The target is a beta-lactamase-related domain-containing protein from a Nitrospirota bacterium.

Target sequence: MKHKLKGNYEREREVWLDGERLDPKPSQKYHNHSPDGFNWGYLGSGCAQLALAIMLKLTGEAVGYQMFKEKVIAGLPQGESFEIEFEL

Starting antibody Fv, numbered sequentially along each chain: VH: EVQLVQSGAEVKKPGASVKVSCKASGYTFTSNAMHWVRQAPGQGLEWMGRILLDSGNTNYAQKFQGRVTMTRDTSISTAYMELSRLRSDDTAVYYCARKYFAYWGQGTLVTVSS VL: QSVLTQPPSVSEAPRQRVTISCSGSSSNIGISSVHWYQQLPGKAPKLLIYYNDKRAAGVSDRFSGSKSGTSASLAISGLQSEDEADYYCAAVDISLRAWVFGGGTKLTVL

Predicted starting complex, target first:
Amino acid sequence: MKHKLKGNYEREREVWLDGERLDPKPSQKYHNHSPDGFNWGYLGSGCAQLALAIMLKLTGEAVGYQMFKEKVIAGLPQGESFEIEFEL
Amino acid sequence: EVQLVQSGAEVKKPGASVKVSCKASGYTFTSNAMHWVRQAPGQGLEWMGRILLDSGNTNYAQKFQGRVTMTRDTSISTAYMELSRLRSDDTAVYYCARKYFAYWGQGTLVTVSS
Amino acid sequence: QSVLTQPPSVSEAPRQRVTISCSGSSSNIGISSVHWYQQLPGKAPKLLIYYNDKRAAGVSDRFSGSKSGTSASLAISGLQSEDEADYYCAAVDISLRAWVFGGGTKLTVL
């Protein structure tokens, strides 16, 4: 199943998954990699937080989020907005 | 209105370095990256890398790693690209650009000849 | 060579429609948005289409973009002589962690 992910860098790195704003708080509560929320485009804590949030939202489990960070999130354009489509 | 104004054309000898500047003006709150793209005469566009203007962090295309240095001076809203150990095939127009290349500088011709 | 493949040239008569293809892979067009640029002779490139199918401000609705699988297409309808230019596609490649451009397509309006 294809999913749409949008990052809006200039709006405090706000992220939208399948048309719904992705709130950092639930994934931070599960494992707080990044108190400041989501980021993308590098291998680091904000990117791990985003990958974790996506996996929890889509699958209900954290399984595979480090791989998703490495394969998808780290390759996004750092410091910029983006729109992508992906399948798990 | 975002404007990107680049330094003037340069003529260099092989082995020298060149430093091109790109001054940003206007309101651009949509992106934090400044990209550098070059175009050799009669050729296509080639991404060289980018610098994040707030942190100074860089990401260079593999081809230019070790020869390119990108910097910025936030007090004057200016980014710089320096290319060292120039060769004749570095002759190109060098562009700065922002926000998935929605905004482009006018280009800077760098000619490398002996 | 270019990571994204475009035909080197295309031509078509005035008032007709032309498409310009951009072929990539799963690490670029398959996941990332495609953007399109027009470059008139002696000028810097100009954004036409961003995020696959959105027109930049001031761009005629004769220009449209689409993406399917690992390929993208720019369509130009109602061709005019001022459409003669080079056209480029671009996308992020998430494996290379870099922006990649197509090799460019020269459009001639005959």

Every structure and binding effect here is computed, not measured.

Heavy-chain N32 shares a backbone hydrogen bond with target G79, and light-chain S33 bonds to the target's E83 backbone. Do N32K and S33D together leave predicted affinity intact?

Prediction: No, it drops sharply, and no reliable complex emerges. Aspartate may be repelled by E83, but either substitution could be responsible.

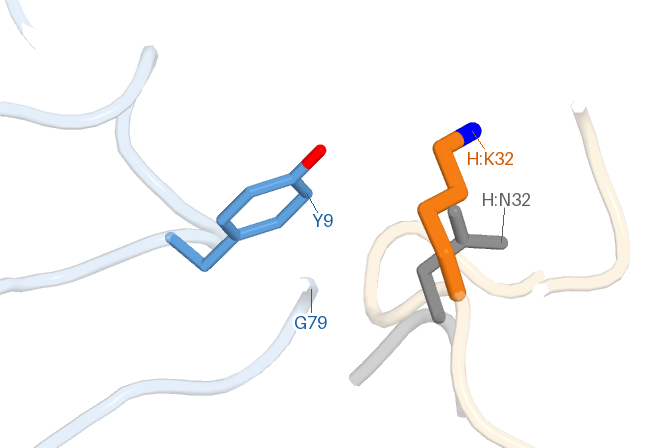
Heavy-chain N32K near Y9 and G79, with the old side chain gray, the new orange and target residues blue. The close-ups each come from a single predicted structure, whose polar contacts are dashed; some don't hold up in repeat predictions, and the text doesn't count them.

Heavy-chain T30 rests against target E10, while heavy-chain R50 hydrogen-bonds to target Q78. True or false: the T30I/R50Y variant is predicted to bind less tightly than the baseline.

Prediction: True. I30 loses steady contact, and Y50 merely leans on Q78. Both hydrophobic replacements may suit these polar partners poorly.

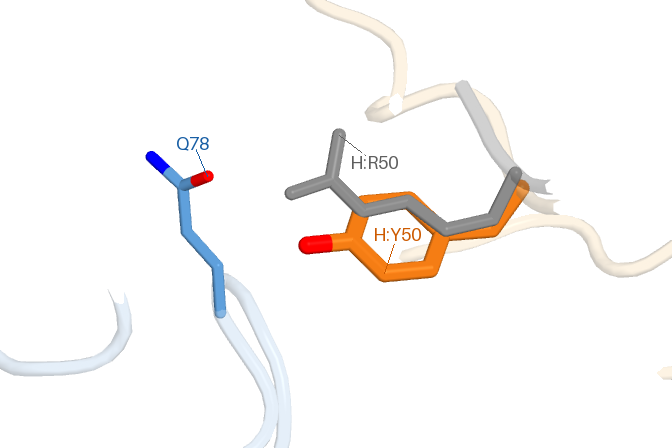
Heavy-chain R50Y beside target Q78.

Heavy-chain L52 lies against target Q78, and light-chain I94 against G75 in the target's helix. Would you expect L52Y with I94V to improve binding?

Prediction: No, binding is much worse, with no dependable docking. Tyrosine might crowd the loop, or valine fall short of the helix.

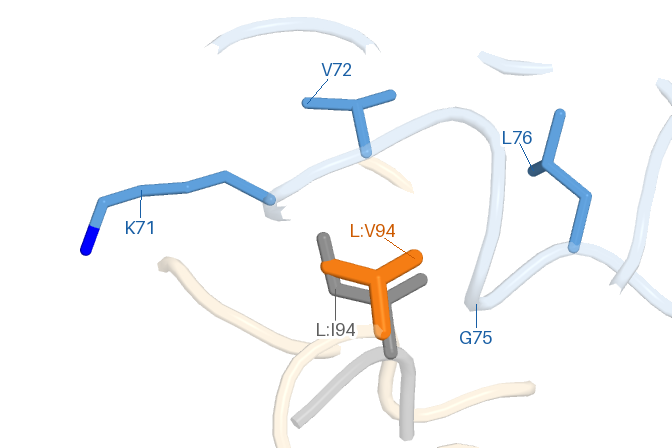
Light-chain I94V near target K71, V72, G75 and L76.

Light-chain Y51 bonds to the target's S81 backbone and covers F82 and E83. Claim: with Y51R plus heavy-chain T30S, beside target E10, predicted binding about equals the baseline's. True or false?

Prediction: False; it is far weaker. Both new residues only graze their partners, and light-chain I31 loses target F86. An aromatic ring may cover this strand better than flexible arginine.

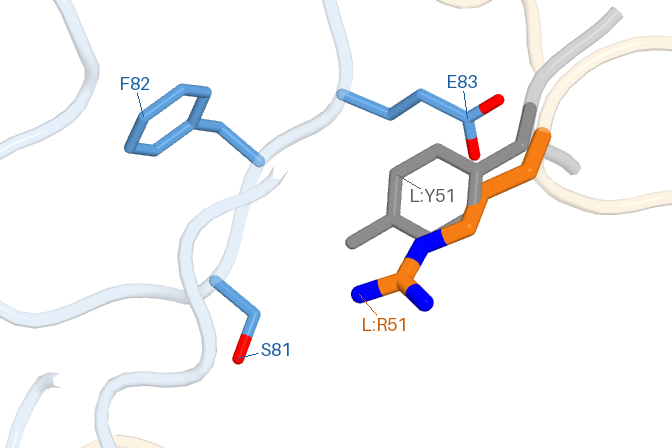
Light-chain Y51R beside target S81, F82 and E83.

Return to heavy-chain L52 in CDR-H2, against target Q78. Does L52V alone preserve predicted affinity?

Prediction: Affinity actually increases. V52 meets both Q78 and G79, so the shorter side chain probably lets the loop nestle closer. This becomes the baseline.

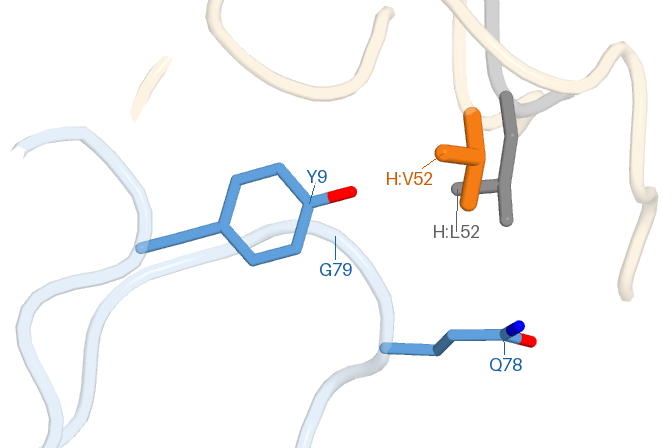
Heavy-chain L52V near target Y9, Q78 and G79.

Heavy-chain N32 now hydrogen-bonds to target E10, and light-chain V92 touches target P77. True or false: N32T with V92T weakens predicted binding.

Prediction: False; binding tightens, and both substitutions carry forward. T32 bonds to the G79 backbone, while T92, shaped much like valine, keeps P77. The new bond may anchor the loop, though this step cannot apportion credit.

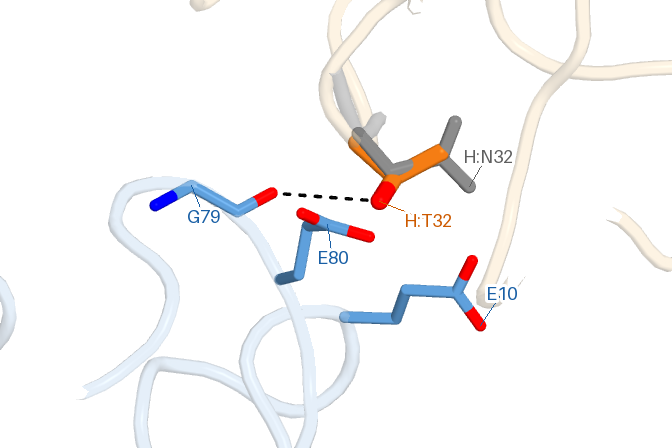
Heavy-chain N32T near target E10, G79 and E80.

Light-chain S33 in CDR-L1 hydrogen-bonds to the backbone of target E83. In your view, is S33R predicted to stick better?

Prediction: No, much worse. Arginine forms a salt bridge with E83 but gives up the backbone bonding and approaches the target's positive K4. Heavy-chain Y27 and K99 also lose their bonds to target E10, suggesting that the bulk shifts the whole interface.

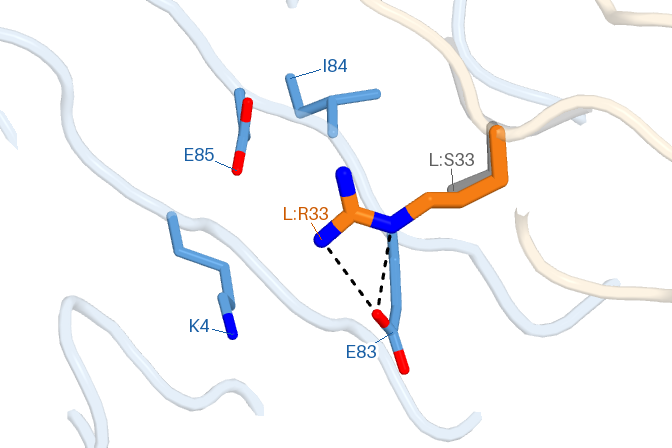
Light-chain S33R near target K4, E83, I84 and E85.

Light-chain I94 in CDR-L3 sits against target G75. Claim: I94K and the baseline are predicted to bind about equally. True or false?

Prediction: False; the variant is far weaker. Lysine finds no stable partner, and light-chain I31 loses target I84. The exposed helix surface at glycine probably prefers a hydrophobic neighbor.

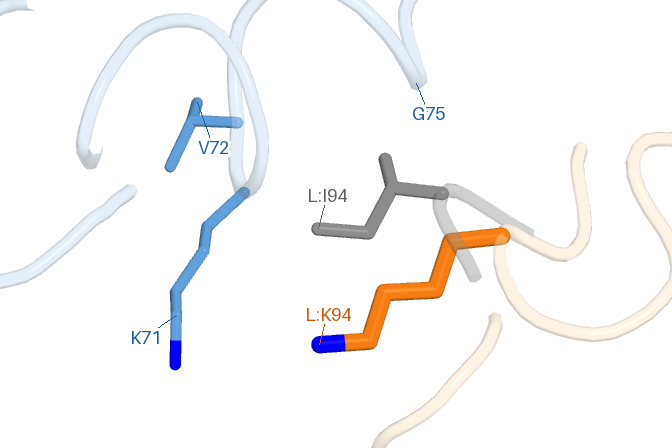
Light-chain I94K near target K71, V72 and G75.

Heavy-chain T32 bonds to the target's G79 backbone, and heavy-chain D54 to target Y9. Does predicted affinity survive T32P with D54Y?

Prediction: No, it falls steeply. Proline, which cannot donate a hydrogen bond, only brushes G79, and Y54 makes no lasting contact. Either lost bond could matter.

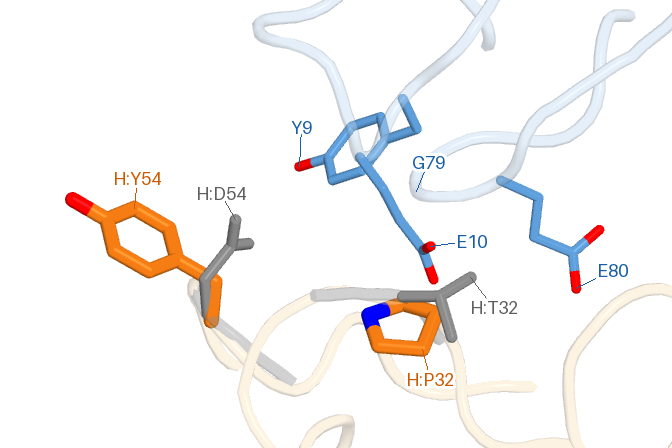
Heavy-chain T32P and D54Y near target Y9, E10, G79 and E80.

Consider light-chain S33 again, on the target's E83 backbone. True or false: S33N is predicted to bind less tightly than the baseline.

Prediction: True, by a wide margin. Asparagine retains some backbone bonding, but light-chain I31 loses F86, Y51 loses F82, and K54 loses its salt bridge to E83. Even modest extra bulk seems to pry the target's strand away.

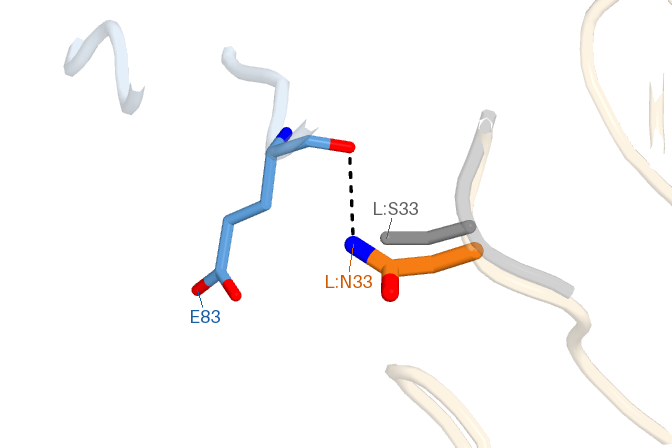
Light-chain S33N beside target E83.

Heavy-chain A33 bonds backbone to backbone with target G79 and touches E80; light-chain Y51 covers target F82 and E83. Would you expect A33P with Y51T to strengthen binding?

Prediction: No, it weakens greatly. Proline touches the loop but lacks the amide hydrogen for that bond, and threonine no longer reaches F82. Both are plausible causes.

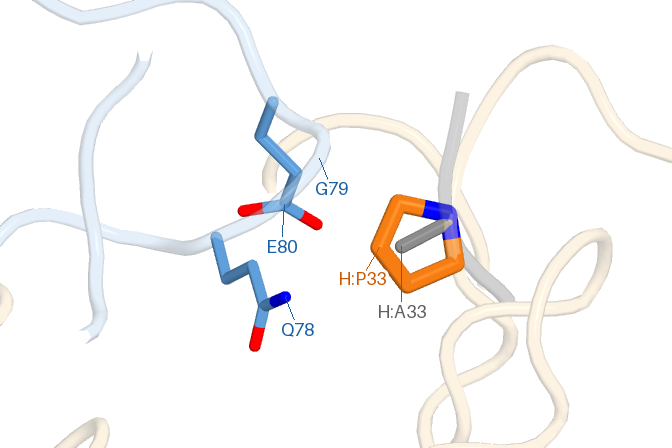
Heavy-chain A33P near target Q78, G79 and E80.

Heavy-chain T32 in CDR-H1 holds the target's G79 backbone. Claim: T32K leaves predicted binding about the same. True or false?

Prediction: False; binding is worse. K32 bonds to G79 through its own backbone, but gains no salt bridge with the nearby glutamates. Compact threonine probably fits better.

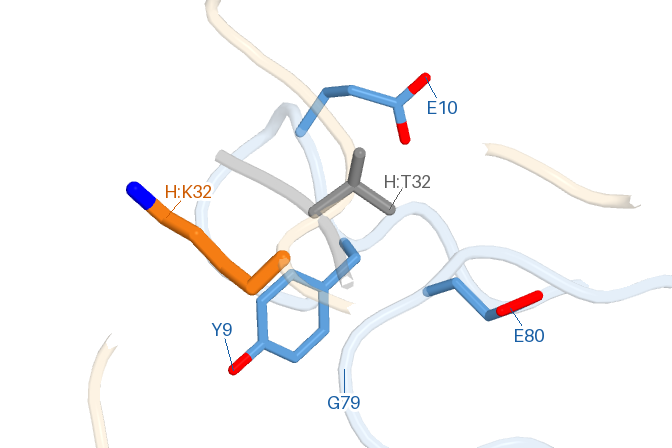
Heavy-chain T32K near target Y9, E10, G79 and E80.

Next door, heavy-chain A33 lies against target G79 and E80. Does A33F leave predicted affinity intact?

Prediction: No, it plunges, and no credible bound arrangement is found. Where the backbones meet so closely, there is probably no room for a ring.

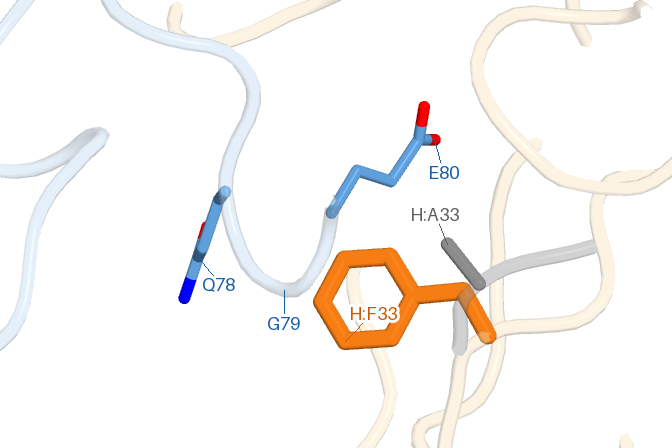
Heavy-chain A33F near target Q78, G79 and E80.

Heavy-chain S31 only skims target Y9 and E10. True or false: S31E lowers predicted affinity.

Prediction: True. E31 presses against E10, and heavy-chain T32 loses its bond to G79. Repulsion between the glutamates is the likely cost.

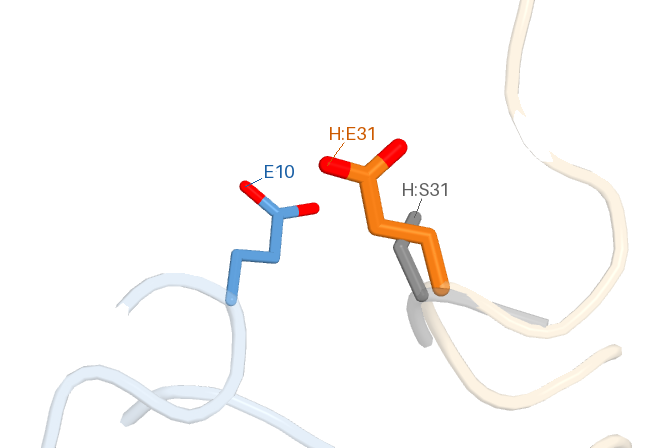
Heavy-chain S31E beside target E10.

On the target's helix, light-chain I94 touches G75, while light-chain R97 bonds to the E70 backbone and lies across A74 and G75. Do you expect I94L with R97Q to bind better?

Prediction: No, worse. Leucine adds contact with V72, but glutamine bonds to the A74 backbone instead of E70. Losing arginine's reach may outweigh the extra packing, though neither substitution is tested alone.

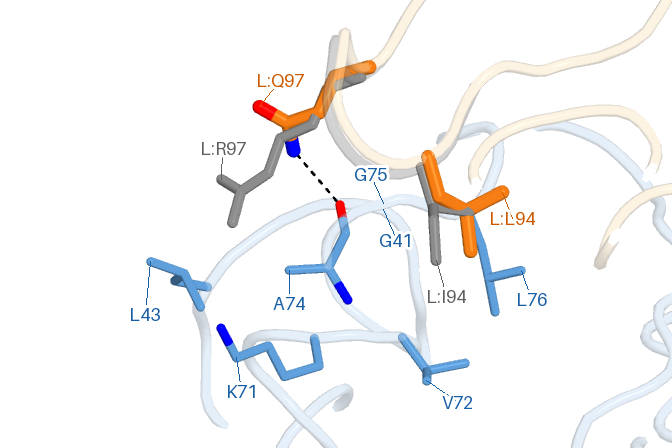
Light-chain I94L and R97Q near target K71, V72, A74 and G75.

Heavy-chain R50 hydrogen-bonds to target Q78, and light-chain K54 forms a salt bridge with target E83. Claim: R50S with K54R roughly matches the baseline's predicted binding. True or false?

Prediction: False; the variant binds better and becomes the baseline. S50 has no regular partner, and R54 keeps the salt bridge despite nearing the target's positive K6. Light-chain I94 gains V72 and W99 gains P77, so the pair may let CDR-L3 settle closer.

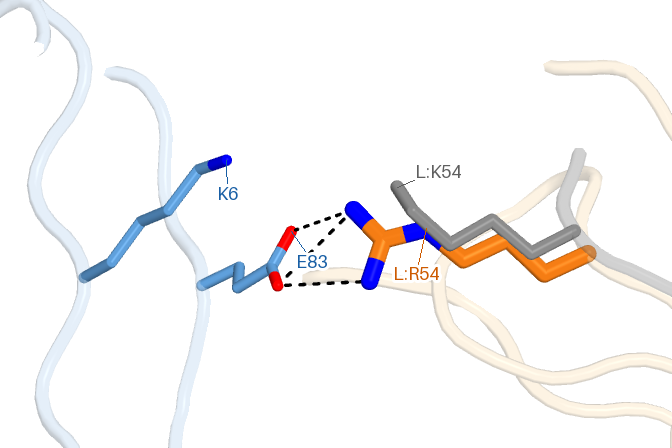
Light-chain K54R near target K6 and E83.

Heavy-chain S31 has little contact with target Y9 and E10, as does heavy-chain Y100 with target E80. Do S31L and Y100F preserve predicted affinity?

Prediction: Yes, it is about unchanged. L31 meets E10 and the F100 backbone bonds to E80, but heavy-chain T32 loses its G79 bond. Gains and losses may cancel, and the baseline stays.

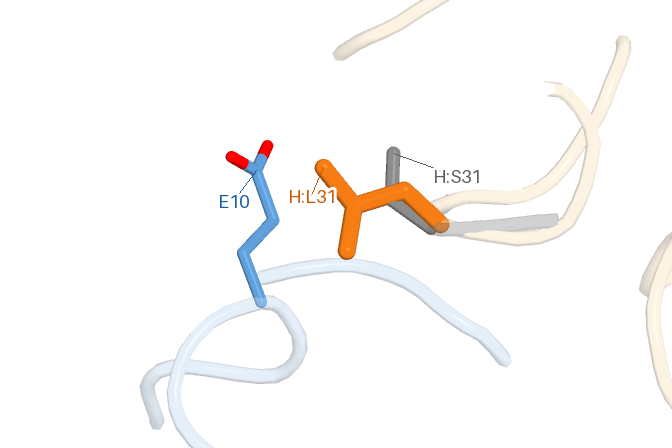
Heavy-chain S31L beside target E10.

The best design carries heavy-chain N32T, R50S and L52V with light-chain K54R and V92T, and is predicted to bind far better than the starting antibody.

Final sequence: VH: EVQLVQSGAEVKKPGASVKVSCKASGYTFTSTAMHWVRQAPGQGLEWMGSIVLDSGNTNYAQKFQGRVTMTRDTSISTAYMELSRLRSDDTAVYYCARKYFAYWGQGTLVTVSS VL: QSVLTQPPSVSEAPRQRVTISCSGSSSNIGISSVHWYQQLPGKAPKLLIYYNDRRAAGVSDRFSGSKSGTSASLAISGLQSEDEADYYCAATDISLRAWVFGGGTKLTVL

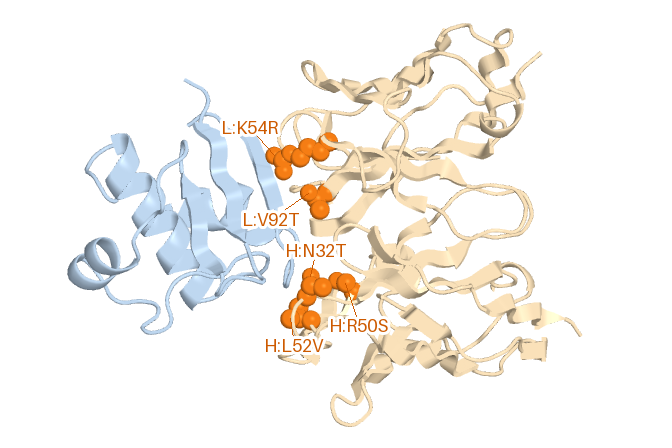
The final complex, with the target pale blue, the binder pale orange and side chains that differ from the start as orange spheres.

What does this target want? Along its Q78–E80 loop, the predictions favor compact heavy-chain residues: T32 and A33 bonding to the G79 backbone, and V52 packing alongside. Polar heavy-chain partners complete that side, with H35 on E80, D54 on Y9, and Y27 and K99 on E10. The bond from heavy-chain position 50 to Q78 appears dispensable, at least alongside light-chain K54R.

On the target's F82–F86 strand, they favor light-chain residues that are hydrophobic at 31, small like serine at 33, aromatic at 51 and positive at 54. Around the helix and P77, they favor light-chain T92, hydrophobic I94 and W99, and long-reaching R97.

The predictions argue against bulk at position 33 of either chain, lysine at heavy-chain 32 or light-chain 94, negative charge beside target E10 and, less certainly, proline at heavy-chain 32 or 33. Close fit to the target's backbone appears to matter more than an added salt bridge.